# Nanobody substitutions against a Marinibacterium thioesterase domain

The target is a thioesterase domain-containing protein from Marinibacterium profundimaris, possibly just one domain of it. Its site is built from helices, loops and a little strand, mixing nonpolar and charged side chains.

Target sequence: MPISKLAPPWMDIAPIQLPGREGRRTEPPESSLESAARAAATAIAADAERPFALFGHSLGGRLAARVAQILGNDAALWPNDADGAAEAGPAPDHLFISATTPTYRAAPISHLDDAAFTEAVRARFTGTPTAIFDTPGVWDIYRPTLRADLGLLETAPDFTGALPCPVTLIGGRQDATAPAARLSDWGPHATAGSTTCLLDVDHFALRSHAQAYLDLIGEALGPAAARKQGS

Starting nanobody: QVQLVETGGGSVQAGDSLTLSCAASERISDFLSVGWYRQVPGKEREPVAALIVKTGETNYADSVEGRFTISRDNAKNTMYLRMSSLKPEDTAVYYCAALRLGYLLEASEYWGQGTQVTVSS

Structure prediction before any mutation:
Amino acid sequence: MPISKLAPPWMDIAPIQLPGREGRRTEPPESSLESAARAAATAIAADAERPFALFGHSLGGRLAARVAQILGNDAALWPNDADGAAEAGPAPDHLFISATTPTYRAAPISHLDDAAFTEAVRARFTGTPTAIFDTPGVWDIYRPTLRADLGLLETAPDFTGALPCPVTLIGGRQDATAPAARLSDWGPHATAGSTTCLLDVDHFALRSHAQAYLDLIGEALGPAAARKQGS
Amino acid sequence: QVQLVETGGGSVQAGDSLTLSCAASERISDFLSVGWYRQVPGKEREPVAALIVKTGETNYADSVEGRFTISRDNAKNTMYLRMSSLKPEDTAVYYCAALRLGYLLEASEYWGQGTQVTVSS
């Protein structure tokens, strides 16, 4: 069941696809976290209905944090202001960061040859479905995508500066890849306030436990979302 | 959530053929791979056959190679396991499975409920 069908009726889910992924596979992938974040921010500024929030998990969390900053700090990004549209602020109303930290602390592996990279991935990401490695041919297809994504994290500068909205930090109690204790590293950046929530999940539970994430998001957004749905 | 539903299991005699079906609630083209696993009570689930969606490449466990064939019908969102020359050792619960590659570091694994295949000597 798509995550949009699990959401309560007052919540619209709008997944953002990056170039070189899914339905945009014929486009060149973004070469840096910054360029990916700017592309996403541009798309959001063009289309977002207010109020809105951002959610990101793992690399997507690091990306969502940067997108929030760009939206909040770059007034020129919001070009459709001609009819006095009340821009209540270019920033999202809330940011949800799941299973990531502002500083990538793991040793880089994206540069390793295929055999060494495979060993490093198996050792580091123990929650990865074993079928990816054990089904002949599957890993060969998945490896370049994972290598590219890790390369984005590994080459991204440390996150700096303030987040422009309240933040909910989501951790998994069984997440060995991004331990929940490291979520406090966002504290210096969450100057508009933060809350930390823990789920009984590992790093790879986003789709299998989607309802738990949606319930958490709904609780954090309830009053603002209820007023919008009532209006 | 992706739903996978197996049908076609049952009891047959050694040497018979049987075809399992797995209907998916989403397009087969949206997965990285689809496949079949089996489990004998008290043992771990083991891979039987896999199909790599992008390339069409198929892979089989040594114990079933030459006897089993995995295939798909994209128009019906269904994959199949054609099993021939069945042996009592093939008795197991058979599961269809699919892997979806999400964005970034995300991958998801989906399973059917399983269908029993029993092969009598």

All structures and binding effects here are computed predictions, however plausible, and none has been measured. Numbering runs sequentially along each chain, without an antibody scheme. Each mutant is made from and compared with the template, the best design so far. Substitutions are always in the binder.

## 1. p.Tyr103Ser

This CDR3 mutant ranks about the same as the starting nanobody, which remains the template. Neither docks in a reliable pose, so the effect of trading a ring for a small hydroxyl cannot be traced.

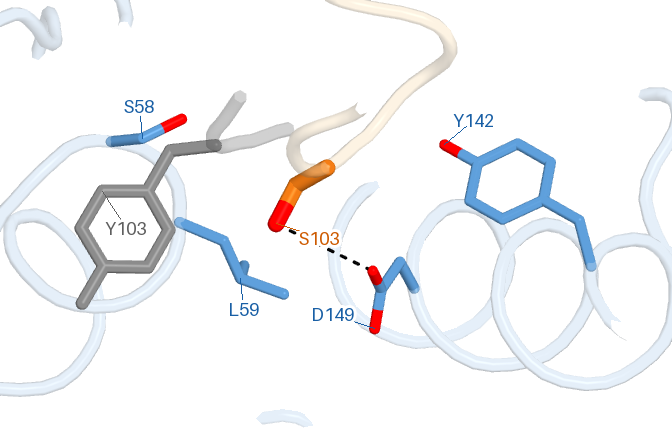
p.Tyr103Ser near target Ser58, Leu59, Tyr142 and Asp149, with the old binder overlaid on the new pose (old side chain gray, new orange, target blue). Throughout, dashed lines are the polar contacts of just the one model drawn; some don't hold up in repeat predictions, and the text doesn't count them.

## 2. p.Leu32Lys and p.Gly102Leu

Together, these CDR1 and CDR3 substitutions rank worse and are dropped. One adds charge and the other bulk, but with both poses uncertain, contacts offer no explanation.

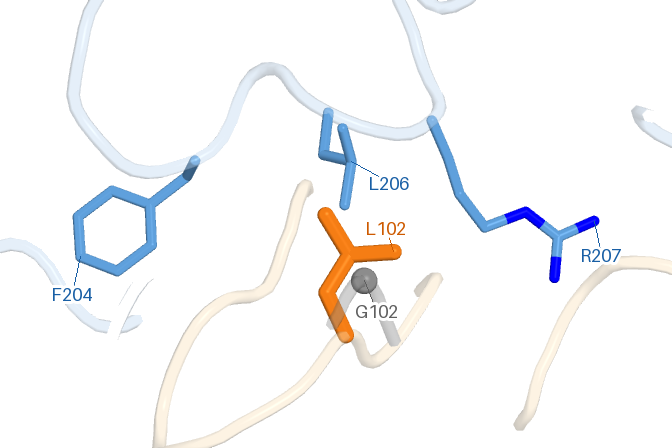
p.Gly102Leu with target Phe204, Leu206 and Arg207, the old binder overlaid on the new pose.

## 3. p.Gly102Arg, p.Ser108Asp and p.Tyr110Asn

This CDR3 mutant is predicted to bind worse, so the template stays. Its placement is again unresolved, and no single substitution can be blamed.

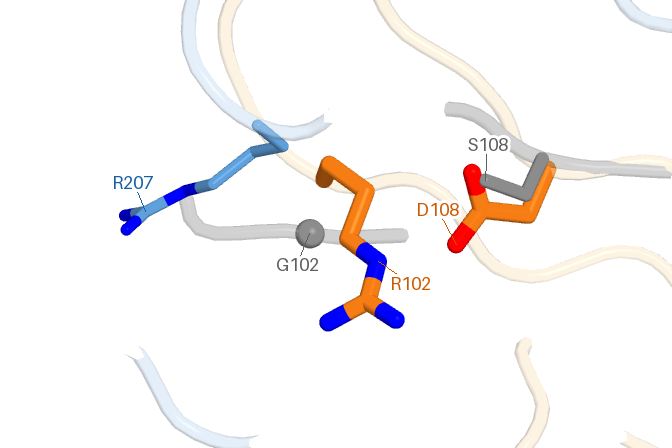
p.Gly102Arg and p.Ser108Asp with target Arg207, the old binder overlaid on the new pose.

## 4. p.Ile52Val

Shortening this CDR2 side chain ranks better and gives a new template. A credible pose emerges, with binder Val52 against target Gly137. That contact hardly explains why removing one methyl group helps.

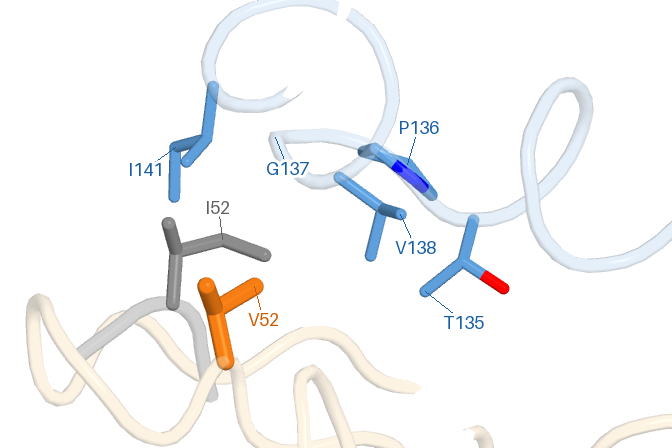
p.Ile52Val beside target Thr135, Pro136, Gly137, Val138 and Ile141.

## 5. p.Leu99Phe

The mutant is inferior by the score and is set aside. In the template, CDR3 Leu99 rests on target Pro129, Ala131 and Ile132; with phenylalanine, the pose becomes uncertain. A rigid ring may fit poorly on this patch.

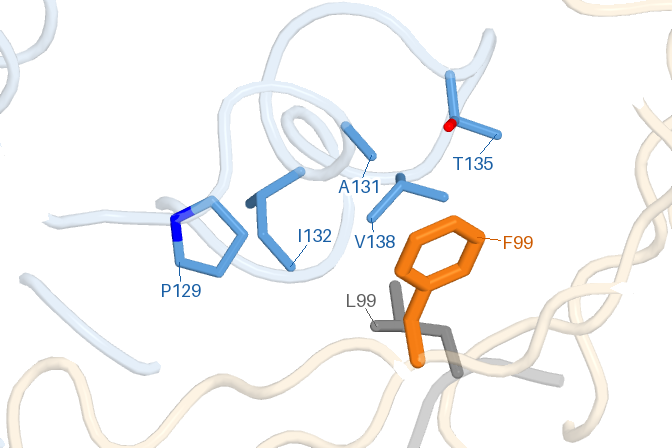
p.Leu99Phe among target Pro129, Ala131, Ile132, Thr135 and Val138.

## 6. p.Leu32Phe, p.Tyr103Ser and p.Leu104Met

This combination is predicted to bind better and becomes the template. In CDR1, Phe32 keeps leucine's contact with target Val138 and adds Ile141 and Tyr142. In CDR3, Tyr103 lay against target Arg21, whereas Ser103 hydrogen-bonds to Asp149.

Binder Met104 retains the backbone hydrogen bond to target Tyr142 and the packing on Leu150 and Leu153, while also reaching Leu59 and Asp149. Binder Leu105 newly touches target Thr128. Broader nonpolar packing plausibly helps, though this mutant cannot apportion the credit.

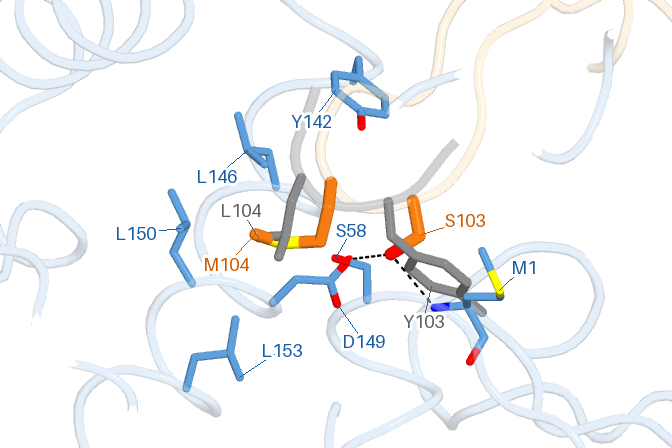
p.Leu104Met and p.Tyr103Ser with target Ser58, Tyr142, Leu146, Asp149, Leu150 and Leu153.

## 7. p.Leu105Phe

The larger CDR3 side chain ranks worse, and leucine stays. Binder Leu105 sits among target Phe125, Thr128, Ile132, Tyr142, Leu146 and Phe204, with its backbone hydrogen-bonded to Tyr142. Phenylalanine keeps all of this and adds Val121, Phe133 and Trp139. The contacts alone do not explain the decline; perhaps the ring crowds a pocket that leucine already fills.

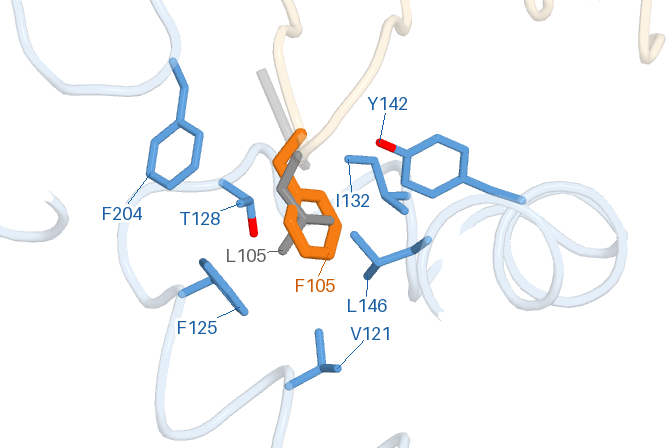
p.Leu105Phe among target Val121, Phe125, Thr128, Ile132, Tyr142, Leu146 and Phe204.

## 8. p.Val52Ile and p.Glu106Val

The pair is superior by the score and is carried forward. Restored to CDR2, isoleucine covers target Gly137 and Val138 as well as Ile141, which valine touches in the template. In CDR3, Val106 gives up glutamate's hydrogen bond to the target Arg207 backbone, but keeps the packing on Leu206 and Arg207 and adds Phe204.

Binder Lys54 also moves away from target Arg25, a like charge. Better packing and less repulsion could both contribute, and neither substitution is isolated.

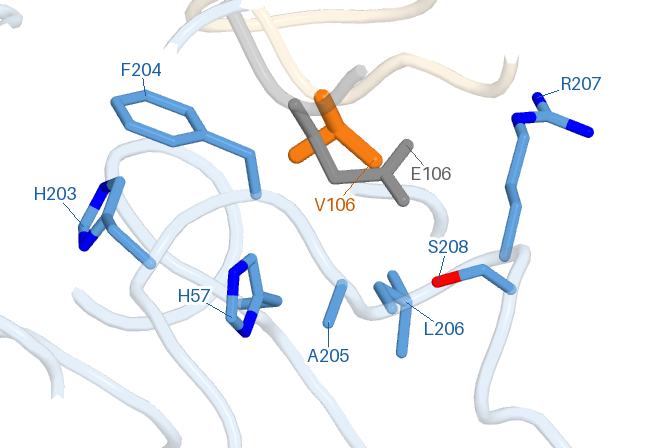
p.Glu106Val beside target His57 and the stretch from His203 to Ser208.

## 9. p.Ala50Gly

The ranking is essentially unchanged, so the template stands. CDR2 Ala50 only grazes target Thr135 and Pro136, and glycine makes no consistent contact. The methyl group appears to contribute little.

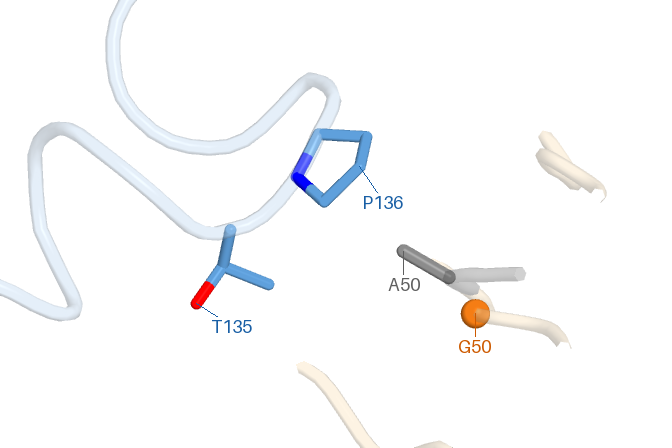
p.Ala50Gly near target Thr135 and Pro136.

## 10. p.Met104Leu

This CDR3 reversion is predicted to bind far worse, and methionine stays. Leucine keeps the backbone bond to target Tyr142, still touches Leu150 and Leu153, and picks up Asp149. However, it loses Ser58 and Leu59, and binder Ser103 loses its hydrogen bond to target Asp149.

Other changes fail to compensate: binder Asp30 forms a salt bridge with target Arg207, binder Arg100 leaves that like charge for target Phe204, and binder Val106 meets target Thr177. Methionine's flexible, unbranched chain probably reaches where leucine cannot, suggesting that it contributed to the gain in mutant 6.

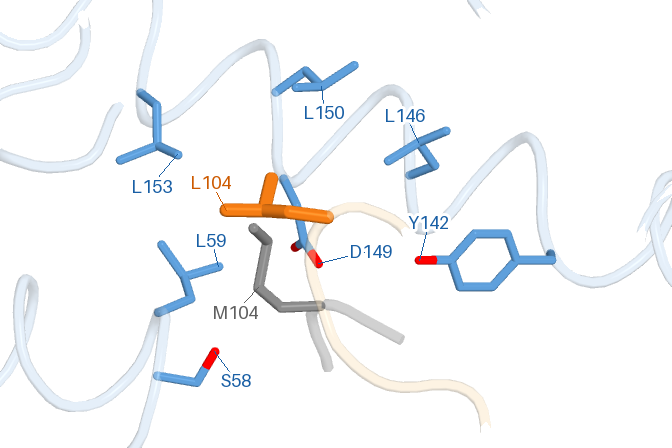
p.Met104Leu among target Ser58, Leu59, Tyr142, Leu146, Asp149, Leu150 and Leu153.

## 11. p.Leu101Asp, p.Gly102Ser and p.Leu105Asp

This CDR3 mutant ranks far worse and is discarded. In the template, Leu101 lies on target Ile132 and Tyr142, the Gly102 backbone bonds to Tyr142, and Leu105 fills its pocket. No dependable pose survives the substitutions. Placing carboxylates against nonpolar surfaces is probably costly, though serine may share the blame.

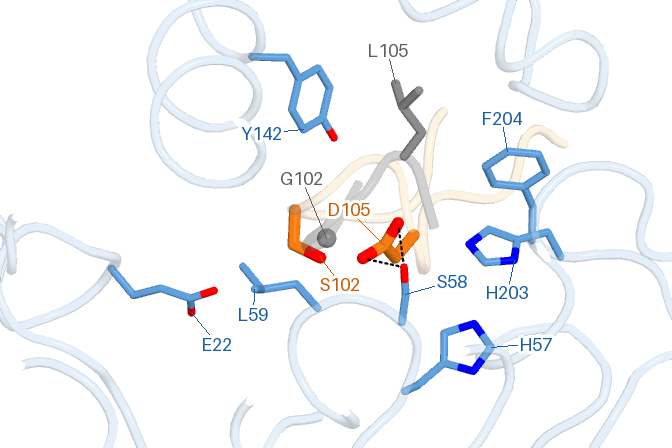
p.Leu105Asp and p.Gly102Ser with target Glu22, His57, Ser58, Leu59, Tyr142, His203 and Phe204.

## 12. p.Glu109Val

Valine at this CDR3 position ranks better, and the mutant becomes the template. Glutamate touches target Pro129 and Ala131, while valine touches only Pro129. The benefit may come from removing a charge beside a nonpolar surface.

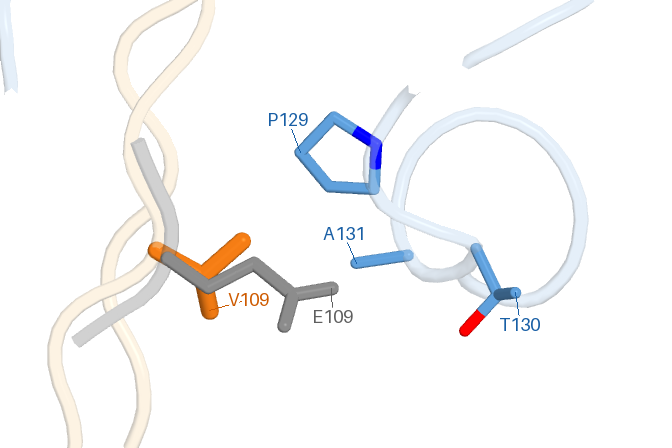
p.Glu109Val beside target Pro129, Thr130 and Ala131.

## 13. p.Asp30Ser and p.Leu99Gly

By the score this pair is far inferior, and it is not kept. CDR1 Asp30 only brushes target Pro2, whereas CDR3 Leu99 now packs against target Ile132 and Val138. The mutant cannot be placed reliably. Losing the leucine side chain seems the likelier cause, but is not tested alone.

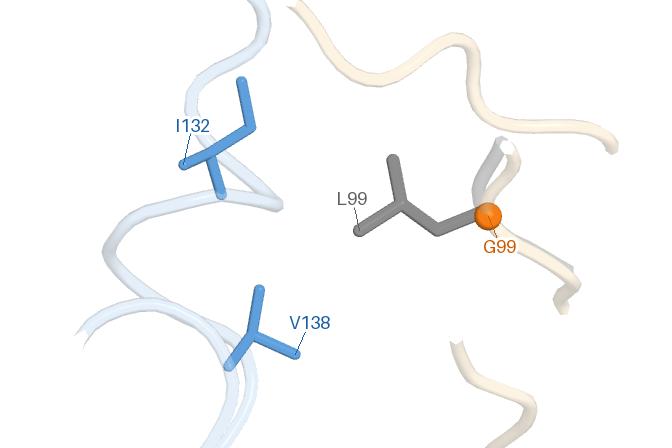
p.Leu99Gly with target Ile132 and Val138, the mutant overlaid on the template's pose.

## 14. p.Gly102Val

This single CDR3 substitution is predicted to bind far worse, so glycine is retained. Its backbone hydrogen-bonds to target Tyr142 in the template, while the valine mutant has no trustworthy pose. The loop may need glycine's small size or backbone freedom, consistent with the declines in mutants 2, 3 and 11.

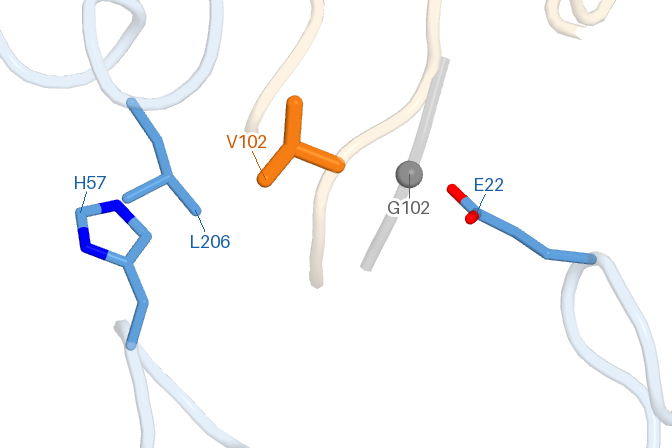
p.Gly102Val near target Glu22, His57 and Leu206.

## 15. p.Glu57Ile, p.Asn59Tyr and p.Leu101Trp

The combination ranks far worse and leaves the template in place. In CDR2, Glu57 skims target Ile141 and Asn59 rests on target Pro136; CDR3 Leu101 contacts target Ile132 and Tyr142. After substitution the pose is unresolved. The large rings may crowd the interface, but their individual effects are unknown.

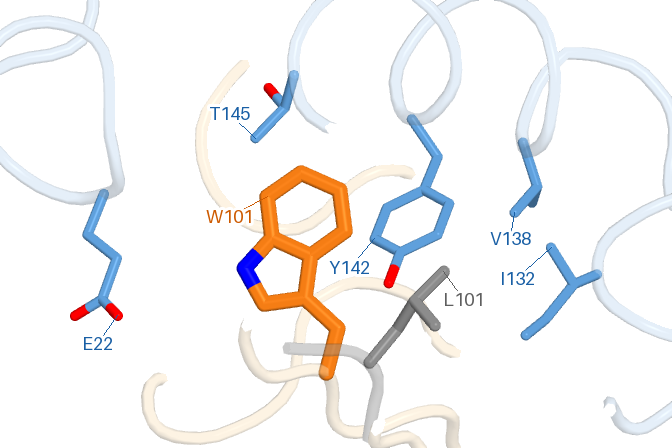
p.Leu101Trp among target Glu22, Ile132, Val138, Tyr142 and Thr145.

## Final design

Mutant 12 is the overall best, ranking far better than the start, with a confidently predicted interface. It carries p.Leu32Phe, p.Tyr103Ser, p.Leu104Met, p.Glu106Val and p.Glu109Val, with position 52 back at isoleucine.

Final sequence: QVQLVETGGGSVQAGDSLTLSCAASERISDFFSVGWYRQVPGKEREPVAALIVKTGETNYADSVEGRFTISRDNAKNTMYLRMSSLKPEDTAVYYCAALRLGSMLVASVYWGQGTQVTVSS

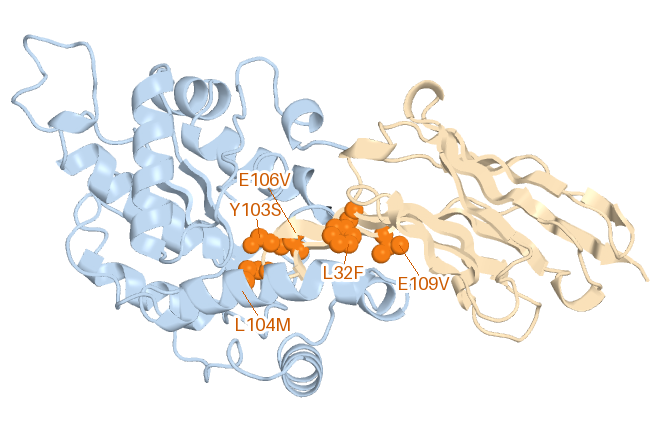
The final complex, with the target pale blue, the binder pale orange and side chains that differ from the start as orange spheres.

## What this target wants

The predictions favor a largely nonpolar CDR3 whose backbone hydrogen-bonds to target Tyr142 at binder positions 102, 104 and 105, and to target Phe204 at 107. The clearest preferences are leucine at 99, glycine at 102, methionine at 104, leucine at 105 and valine at 109.

Support for binder Leu101, Ser103 and Val106 comes from combined substitutions. The same holds for binder Phe32 and Ile52, which cover target Val138 and Ile141. Framework Tyr37 and Pro47 complete that side by meeting target Thr135 and Pro136, respectively.

The predictions disfavor phenylalanine at binder 99 or 105, leucine at 104 and valine at 102. Less certainly, they argue against glycine at 99, any other side chain at 102, tryptophan at 101 and acidic residues at 101 or 105. Shape and fit appear to matter more here than simply touching more of the target.